Reading a minibinder interface on a CGNR zinc finger protein

The surface this binder covers is built around the N-terminus of its target, a CGNR zinc finger domain-containing protein from Actinomycetes. A short strand and the loop after it offer backbone hydrogen bonds, neighboring helices present hydrophobic and charged side chains, and a stretch near the C-terminus borders the site.

The target sequence: MMERLLVGETIALDLVNTEWVDHGAKVDFLAADGAPELWFREYGFDPAAEDVDALRTSRAAIRSLLESPGPEADARMNDVLSHGHESTRVTDGRPTTTPTADPGWGAAWRAARAFTELVATHPARIRRCAHPDCVLYFYDTSRNGGRRWHSMETCGARTKSARHYRRHVTNEKPTQPEVL

The starting minibinder, 68 residues long: MSPEEVYKIVEEKLAPEEREEARKDLESFPKDSGYEMREYEIPSGKYIMIIVSNPDGSHREIKYFKLQ

Predicted starting complex, target first:
Amino acid sequence: MMERLLVGETIALDLVNTEWVDHGAKVDFLAADGAPELWFREYGFDPAAEDVDALRTSRAAIRSLLESPGPEADARMNDVLSHGHESTRVTDGRPTTTPTADPGWGAAWRAARAFTELVATHPARIRRCAHPDCVLYFYDTSRNGGRRWHSMETCGARTKSARHYRRHVTNEKPTQPEVL
Amino acid sequence: MSPEEVYKIVEEKLAPEEREEARKDLESFPKDSGYEMREYEIPSGKYIMIIVSNPDGSHREIKYFKLQ
């Protein structure tokens, strides 16, 4: 079963959060069969027009800036950004800004570009979950900037581990949530 | 959408081998969780995407289930 442990944080952080750790092993959502196509559709991209390797390159560039900042991380991000640009036009007095990216780079470029906006506006609000076994990132939208965990109840590694353990010890009896 | 609606979709649309895992996942979420469902067709098959959120919006995650 495919899953994503944290979404809705922005396209940039949602892309970074396609990788996590489960019981010490790396999990890559984009490596699952069909997962890249589902990701592209969710964010409004045509999978036939997109390149998952470009998306992985963008994910790695964003992660490098988060985890190993410096000239090499800058160069990796600038390489991704070089695959697109924005142009602004006025039609009927209304300005519009249109992104354009190299073939295959639409989603990859948009994610990298969105990350630059987070850094430009409130970089201190880009946070890694404070739980030591969690590698998920979130953008802290709280008023006081005090959010420290993506969720106390659903930090992905612990929740996923409990589900896996319970599955190995339970019978195949039908169950229904009590809230039904 | 309500948890009851999500549970009906699990029982009606998923293959039997996926239903047990989906039930266990639904049981792991707080009773007042929010649910949203979308369907996608891609070259490898049809999927439902169940989006689960805390009532205060502090957390969202996604479960994907393949339809036949």
């Amino acid at each position: 079963m495919m899953e994503r442990l944290l979404v809705g944080e922005t396209i940039a952080l949602d892309l970074v959060n396609t990788e996590w750790v489960d019981h010490g092993a790396k999990v890559d959502f984009l490596a699952a069969d069909g997962a890249p196509e589902l990701w592209f559709r969710e964010y409004g991209f045509d999978p036939a027009a997109e390149d998952v390797d470009a998306l992985r390159t963008s994910r790695a560039a964003i992660r490098s800036l988060l985890e190993s900042p410096g000239p090499e991380a800058d160069a990796r991000m600038n390489d991704v950004l070089s695959h697109g640009h924005e142009s602004t036009r006025v039609t009927d007095g209304r300005p519009t800004t249109t992104p354009t990216a190299d073939p295959g780079w639409g989603a990859a470029w948009r994610a990298a570009r969105a990350f630059t906006e987070l850094v430009a506006t409130h970089p201190a609000r880009i946070r890694r979950c404070a739980h030591p076994d969690c590698v998920l990132y979130f953008y802290d939208t709280s008023r006081n900037g005090g959010r420290r965990w993506h969720s106390m109840e659903t930090c992905g590694a612990r929740t996923k581990s409990a589900r896996h353990y319970r599955r190995h010890v339970t019978n195949e009896k039908p169950t229904q949530p009590e809230v039904l | 959408m309500s948890p009851e609606e999500v549970y009906k979709i699990v029982e009606e649309k998923l293959a039997p081998e996926e239903r047990e895992e989906a039930r266990k996942d639904l049981e792991s979420f707080p009773k007042d969780s929010g649910y949203e469902m979308r369907e996608y067709e891609i070259p490898s098959g049809k999927y439902i995407m169940i989006i689960v959120s805390n009532p205060d919006g502090s957390h969202r995650e996604i479960k994907y289930f393949k339809l036949q």

All structures and outcomes here are computed, and none has been confirmed by experiment. Each candidate is made from the best design so far, called the template, and compared with it. Mutations are always in the binder, whose third strand pairs with the target's N-terminal strand.

Q: E61, on the third strand, rests against target L5. Would E61T bind better or worse than the template?

A: Better, the prediction says. T61 hydrogen-bonds to the backbone of target L5, so a short hydroxyl side chain probably suits these closely paired strands. E61T is carried forward.

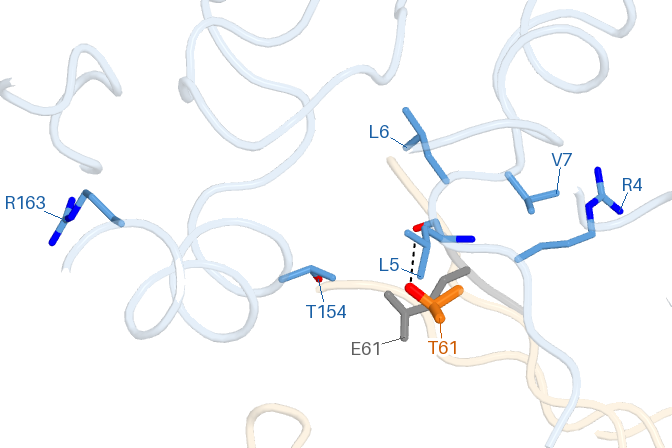
E61T near target R4, L5 and L6, with the old side chain gray, the new one orange and target residues blue. In every panel, a dashed line is a polar contact in that particular model; a bond that most other predictions lack is treated as absent in the text.

Q: First-strand I42 touches target G34, E37 and L38. On the third strand, I62 pairs with target R4 and touches V7, while K63 meets target M1 and forms a salt bridge with E3. Does I42K/I62L/K63E weaken the interaction?

A: Yes, it is predicted to weaken greatly, with no reliable bound arrangement. Putting a charge against target L38 and an acid beside target E3 could both hurt.

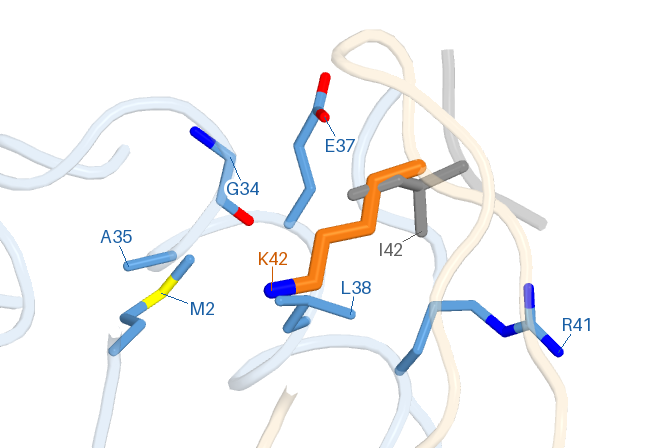
I42K laid onto the template's pose, near target G34, E37 and L38.

Q: D25, on the second helix, touches target M1 and lies near the like-charged E3. First-strand M37 makes no lasting contact, and I62 meets target R4 and V7. Does D25W/M37A/I62V disrupt association?

A: No, modelled association is strongly promoted. V62 keeps the backbone pairing and sits against target R4 and V7, while W25 and A37 have no steady target partner. Relief of charge repulsion or a better fit at position 62 may contribute, but the effects cannot be separated. All three mutations enter the template.

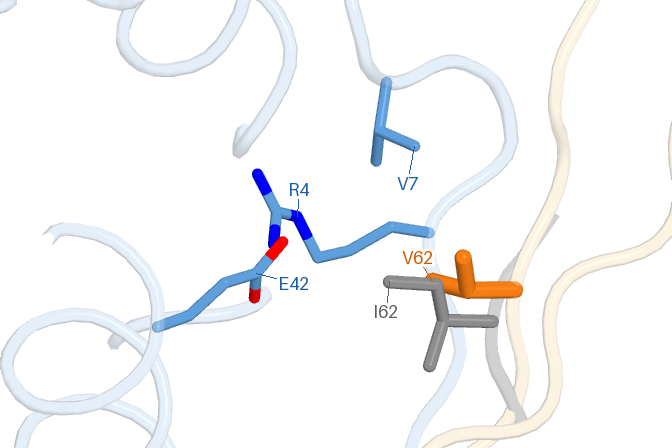
I62V with target R4, V7 and E42.

Q: First-strand E41 bonds through its backbone to target R41, I42 lies on the patch around target L38, and K63 pairs with target E3. Should I worry that E41K/I42M/K63N might wreck binding?

A: Yes, binding is predicted to worsen sharply. The binder cannot be placed with confidence, so no new contacts show which change matters.

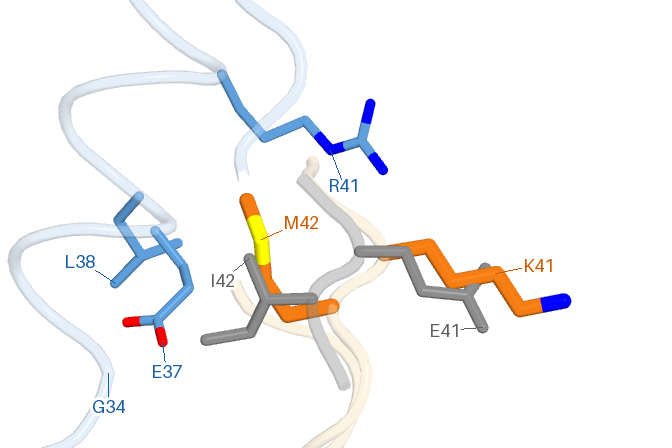
I42M and E41K overlaid on the template's pose, beside target E37, L38 and R41.

Q: Loop residue P30 touches target E153, E41 bonds to target R41, and V62 meets target R4 and V7. What does P30A/E41W/V62S do to target engagement?

A: Engagement is expected to be far weaker, with no dependable pose. Serine may be too polar beside target V7, though either accompanying mutation could be responsible.

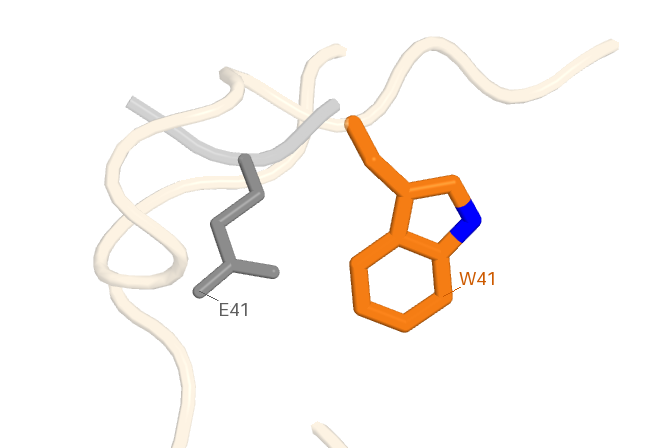
E41W on the template's pose, with no target residue near enough to draw.

Q: Loop residue A15 has no steady contact, second-helix E21 touches target M1, and loop residue H59 lies against target H150 and S151, bonding to the former's backbone. Would A15P/E21K/H59R bind better or worse?

A: Far worse, as computed. Yet K21 still touches target M1, and R59 trades target H150 for L6 and a salt bridge with E153. The lost hydrogen bond or strain from proline might outweigh those gains.

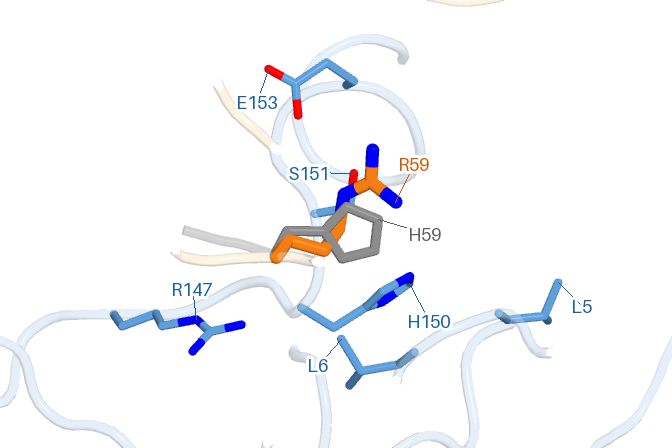
H59R among target L6, H150, S151 and E153.

Q: Third-strand Y64 pairs with the backbone of target M2, nestles among target M2, R4, F29 and L38, and hydrogen-bonds to target R4 and E42. Does Y64F weaken the interaction?

A: Yes, the predicted loss is large. F64 keeps the backbone pairing and hydrophobic neighbors but loses the side-chain hydrogen bonds. The binder shifts, and K63 loses its salt bridge to target E3. Since only a hydroxyl is removed, that group likely helps hold the ring, and the binder, in place.

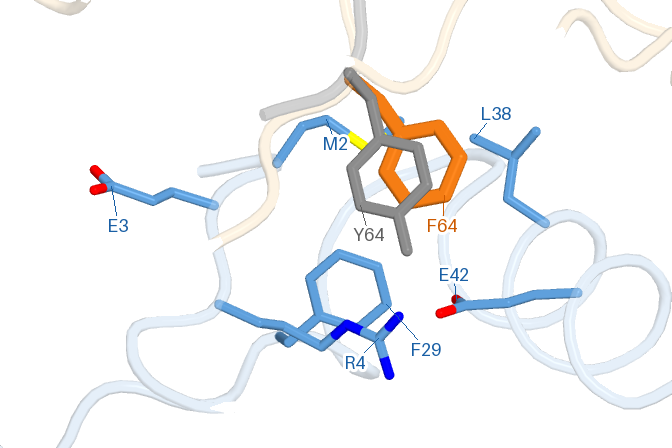
Y64F with target M2, R4, F29, L38 and E42.

Q: E41 contacts target R41 through a backbone hydrogen bond. Does E41Y alone disrupt association?

A: Yes, predicted association is severely disrupted, and no convincing complex forms. Tyrosine has the same backbone atoms, so the contacts do not explain this.

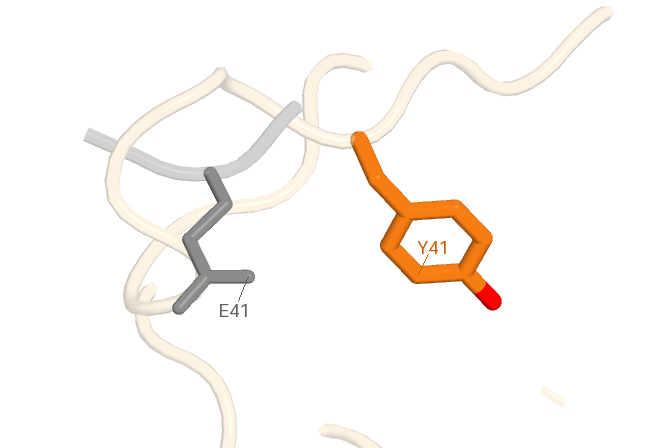
E41Y on the template's pose, with no target residue within drawing range.

Q: Second-helix E18 only grazes target M1, and second-strand M49 leans on target E42. Is E18V/M49Y cause for concern?

A: Yes, computed binding falls steeply. V18 settles against target M1, Y49 still meets target E42, and H59 gains a hydrogen bond to target R147. These contacts offer no clear reason for the drop.

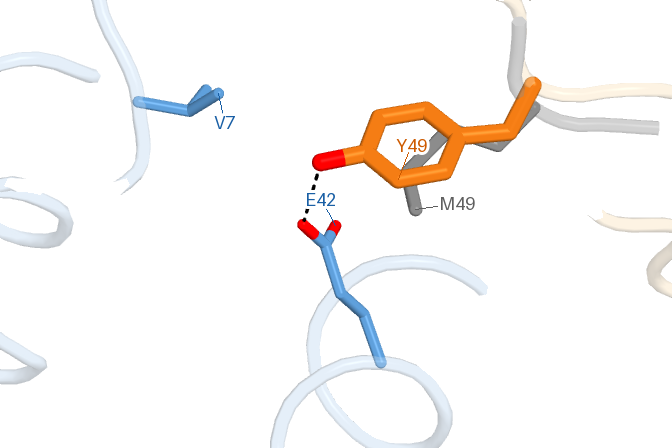
M49Y beside target V7 and E42.

Q: Along the third strand, V62 touches target R4 and V7, Y64 sits by target F29 and L38 while bonding to target E42, and F65 touches target M1. What should we expect from V62W/Y64E/F65V?

A: Much weaker engagement is predicted, without a trustworthy pose. Replacing the tyrosine ring with an acid near target E42 is a plausible cause, as is crowding from tryptophan.

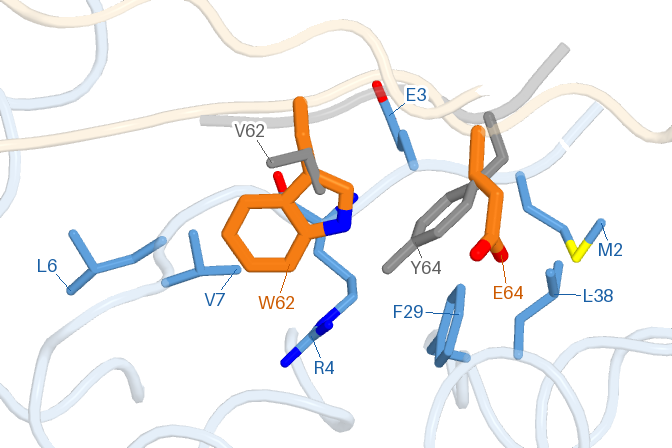
V62W and Y64E set on the template's pose, near target R4, V7, F29 and L38.

Q: E41 has its backbone bond to target R41, and K63 its salt bridge to target E3. Would E41V/K63G bind better or worse?

A: Worse, in the prediction. V41 preserves the backbone bond, but G63 scarcely reaches target M2 and E3, and the binder shifts. Glycine removes side-chain packing and may loosen the strand, although valine could share the blame.

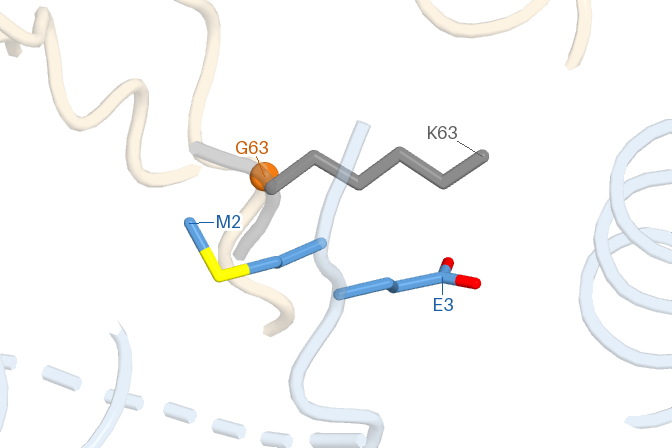
K63G near target M2 and E3, with the template laid onto the candidate's pose.

Q: M49 contacts target E42, and V62 contacts target R4 and V7. Does M49K/V62A weaken the interaction?

A: No, the modelled interaction tightens. K49 forms a salt bridge with target E42 and touches target V7, which binder I51 now reaches too. A62 keeps the strand pairing. Y64 gains packing against target E42 but loses target R4, and K63 gives up its salt bridge. Alanine may make room for lysine to reach the acid, though neither is tested alone. Both join the template.

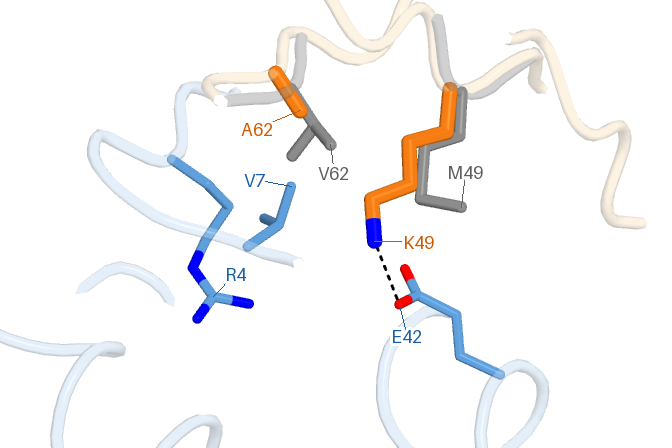
V62A and M49K around target R4, V7 and E42.

Q: I42 covers target G34, E37 and L38. Does I42R disrupt association?

A: Yes, severely, by prediction, leaving no reliable placement. Arginine might seem a good match for target E37, but this spot appears to need compact hydrophobic packing.

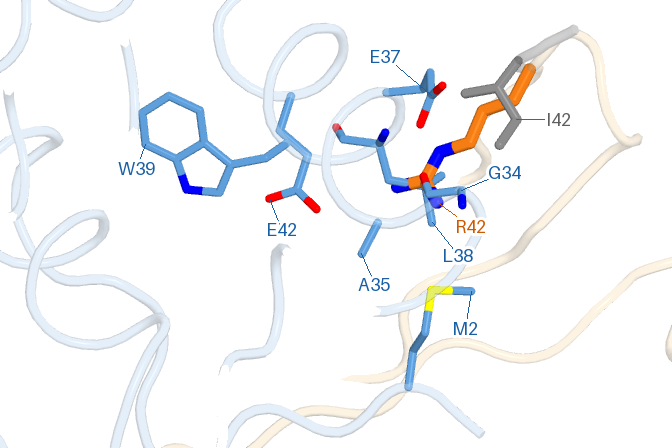
I42R superposed on the template's pose, by target G34, E37 and L38.

Q: Second-strand Y47 and third-strand Y64 both touch target M2 and L38, and Y64 also reaches target F29 and E42. Should Y47M/Y64R worry me?

A: Yes, binding is expected to be far poorer, and no clear pose emerges. Removing both rings probably strips the cover from this hydrophobic patch.

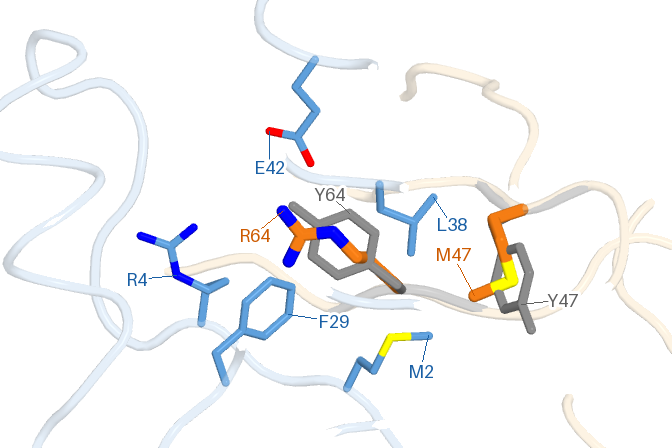
Y64R and Y47M on the template's pose, with target M2, F29, L38 and E42.

Q: I42, Y47 and Y64 converge on target L38. What is the consequence of I42T/Y47L/Y64K?

A: Predicted engagement is much weaker, again without a credible complex. The individual costs are unknown, but together these changes likely dismantle the hydrophobic cluster around that leucine.

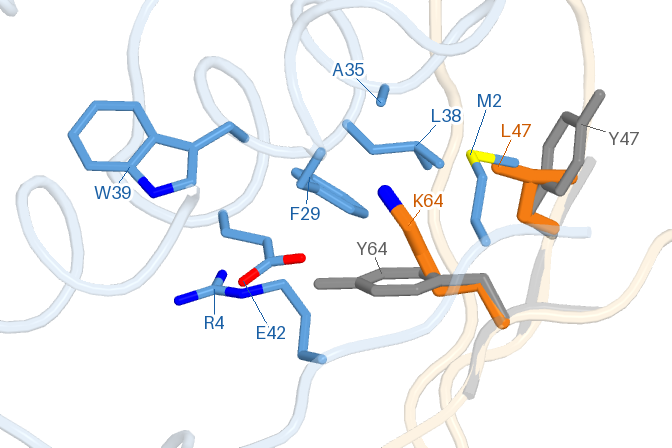
Y64K and Y47L overlaid on the template's pose, near target M2, F29 and L38.

Q: I42 sits by target L38. In the loop before the third strand, H59 bonds to target H150 and R60 pairs with the backbone of target V7. Would I42Y/H59E/R60T bind better or worse?

A: Far worse, as modelled, with the binder's position left uncertain. Tyrosine may be too bulky at position 42, though the loop mutations cloud that reading.

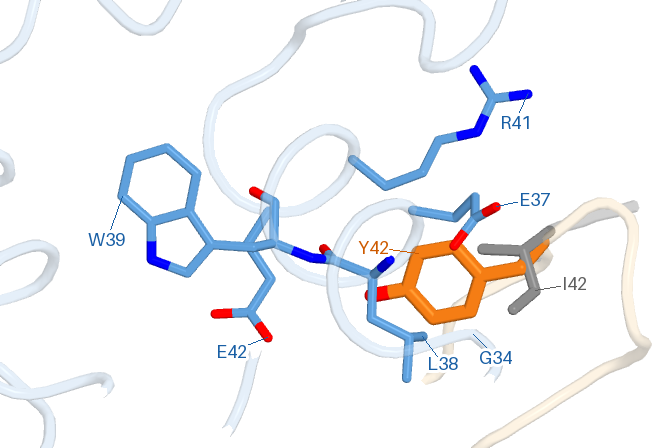
I42Y placed on the template's pose, beside target G34, E37, L38 and R41.

Q: Second-strand I51 touches target V7, while H59 and T61 now bond to the backbones of target H150 and R4, respectively. Does I51F/H59E/T61V weaken the interaction?

A: Yes, the computed interaction is much weaker. F51 touches target V7 while K49 loses it, E59 bonds to the backbone of target M152, and V61 rests on target L5. Losing the threonine hydroxyl may matter, as may crowding by phenylalanine.

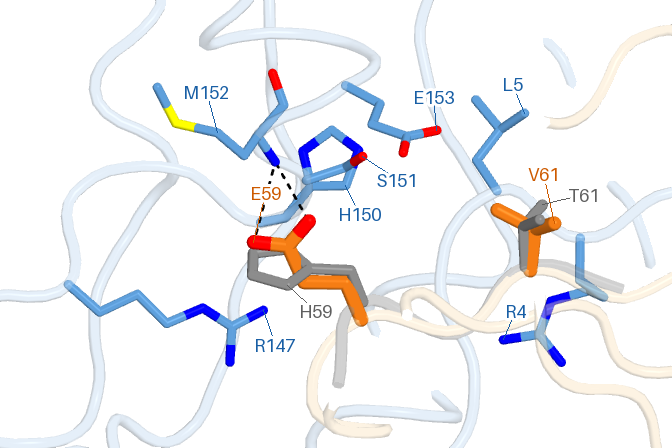
H59E and T61V with target R4, L5, H150 and M152.

Q: H59 lies against target H150 and bonds to its backbone. Does H59Q disrupt association?

A: No, predicted association is about the same. Q59 touches target S151 and bonds to the backbone of target M152, apparently exchanging one polar contact for a comparable one. The template keeps H59.

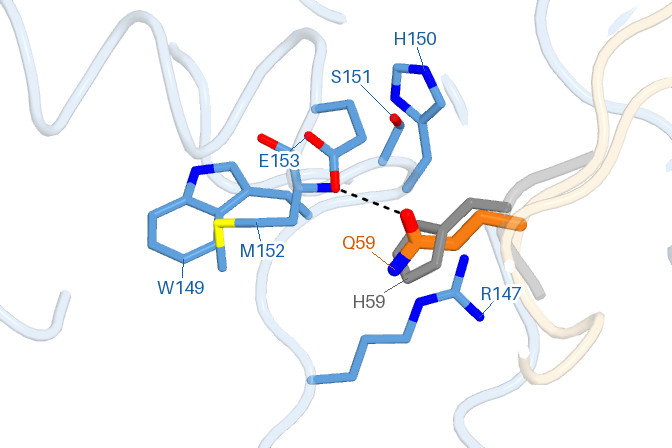
H59Q beside target H150, S151 and M152.

The best design overall is the candidate that adds M49K/V62A. It differs from the start by D25W/M37A/M49K/E61T/I62A and is predicted to bind far better, with a confidently modelled interface.

Its sequence: MSPEEVYKIVEEKLAPEEREEARKWLESFPKDSGYEAREYEIPSGKYIKIIVSNPDGSHRTAKYFKLQ

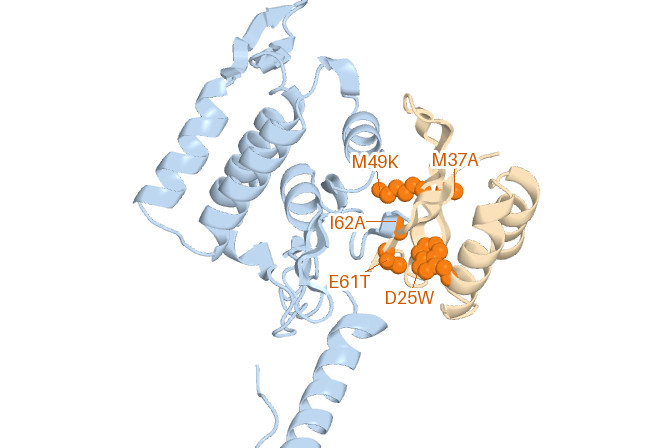
The whole final complex, with the target pale blue, the binder pale orange and side chains that differ from the start as orange spheres.

The predictions favor a binder that pairs its backbone at positions 60, 62 and 64 with target V7, R4 and M2, and surrounds target L38 with Y40, I42, Y47 and Y64. Single mutations support tyrosine with its hydroxyl at 64, hydrophobic isoleucine at 42 and hydrogen-bonding threonine at 61. Lysine at 49, facing target E42, is favored together with a small nonpolar residue at 62. Position 59 accepts histidine or glutamine, each bonding to the target's backbone.

The same predictions argue against positive charge at binder position 42, any tested replacement of Y64, and tyrosine in place of E41. Keeping K63 and Y47 also looks prudent, although both are only ever changed alongside other mutations.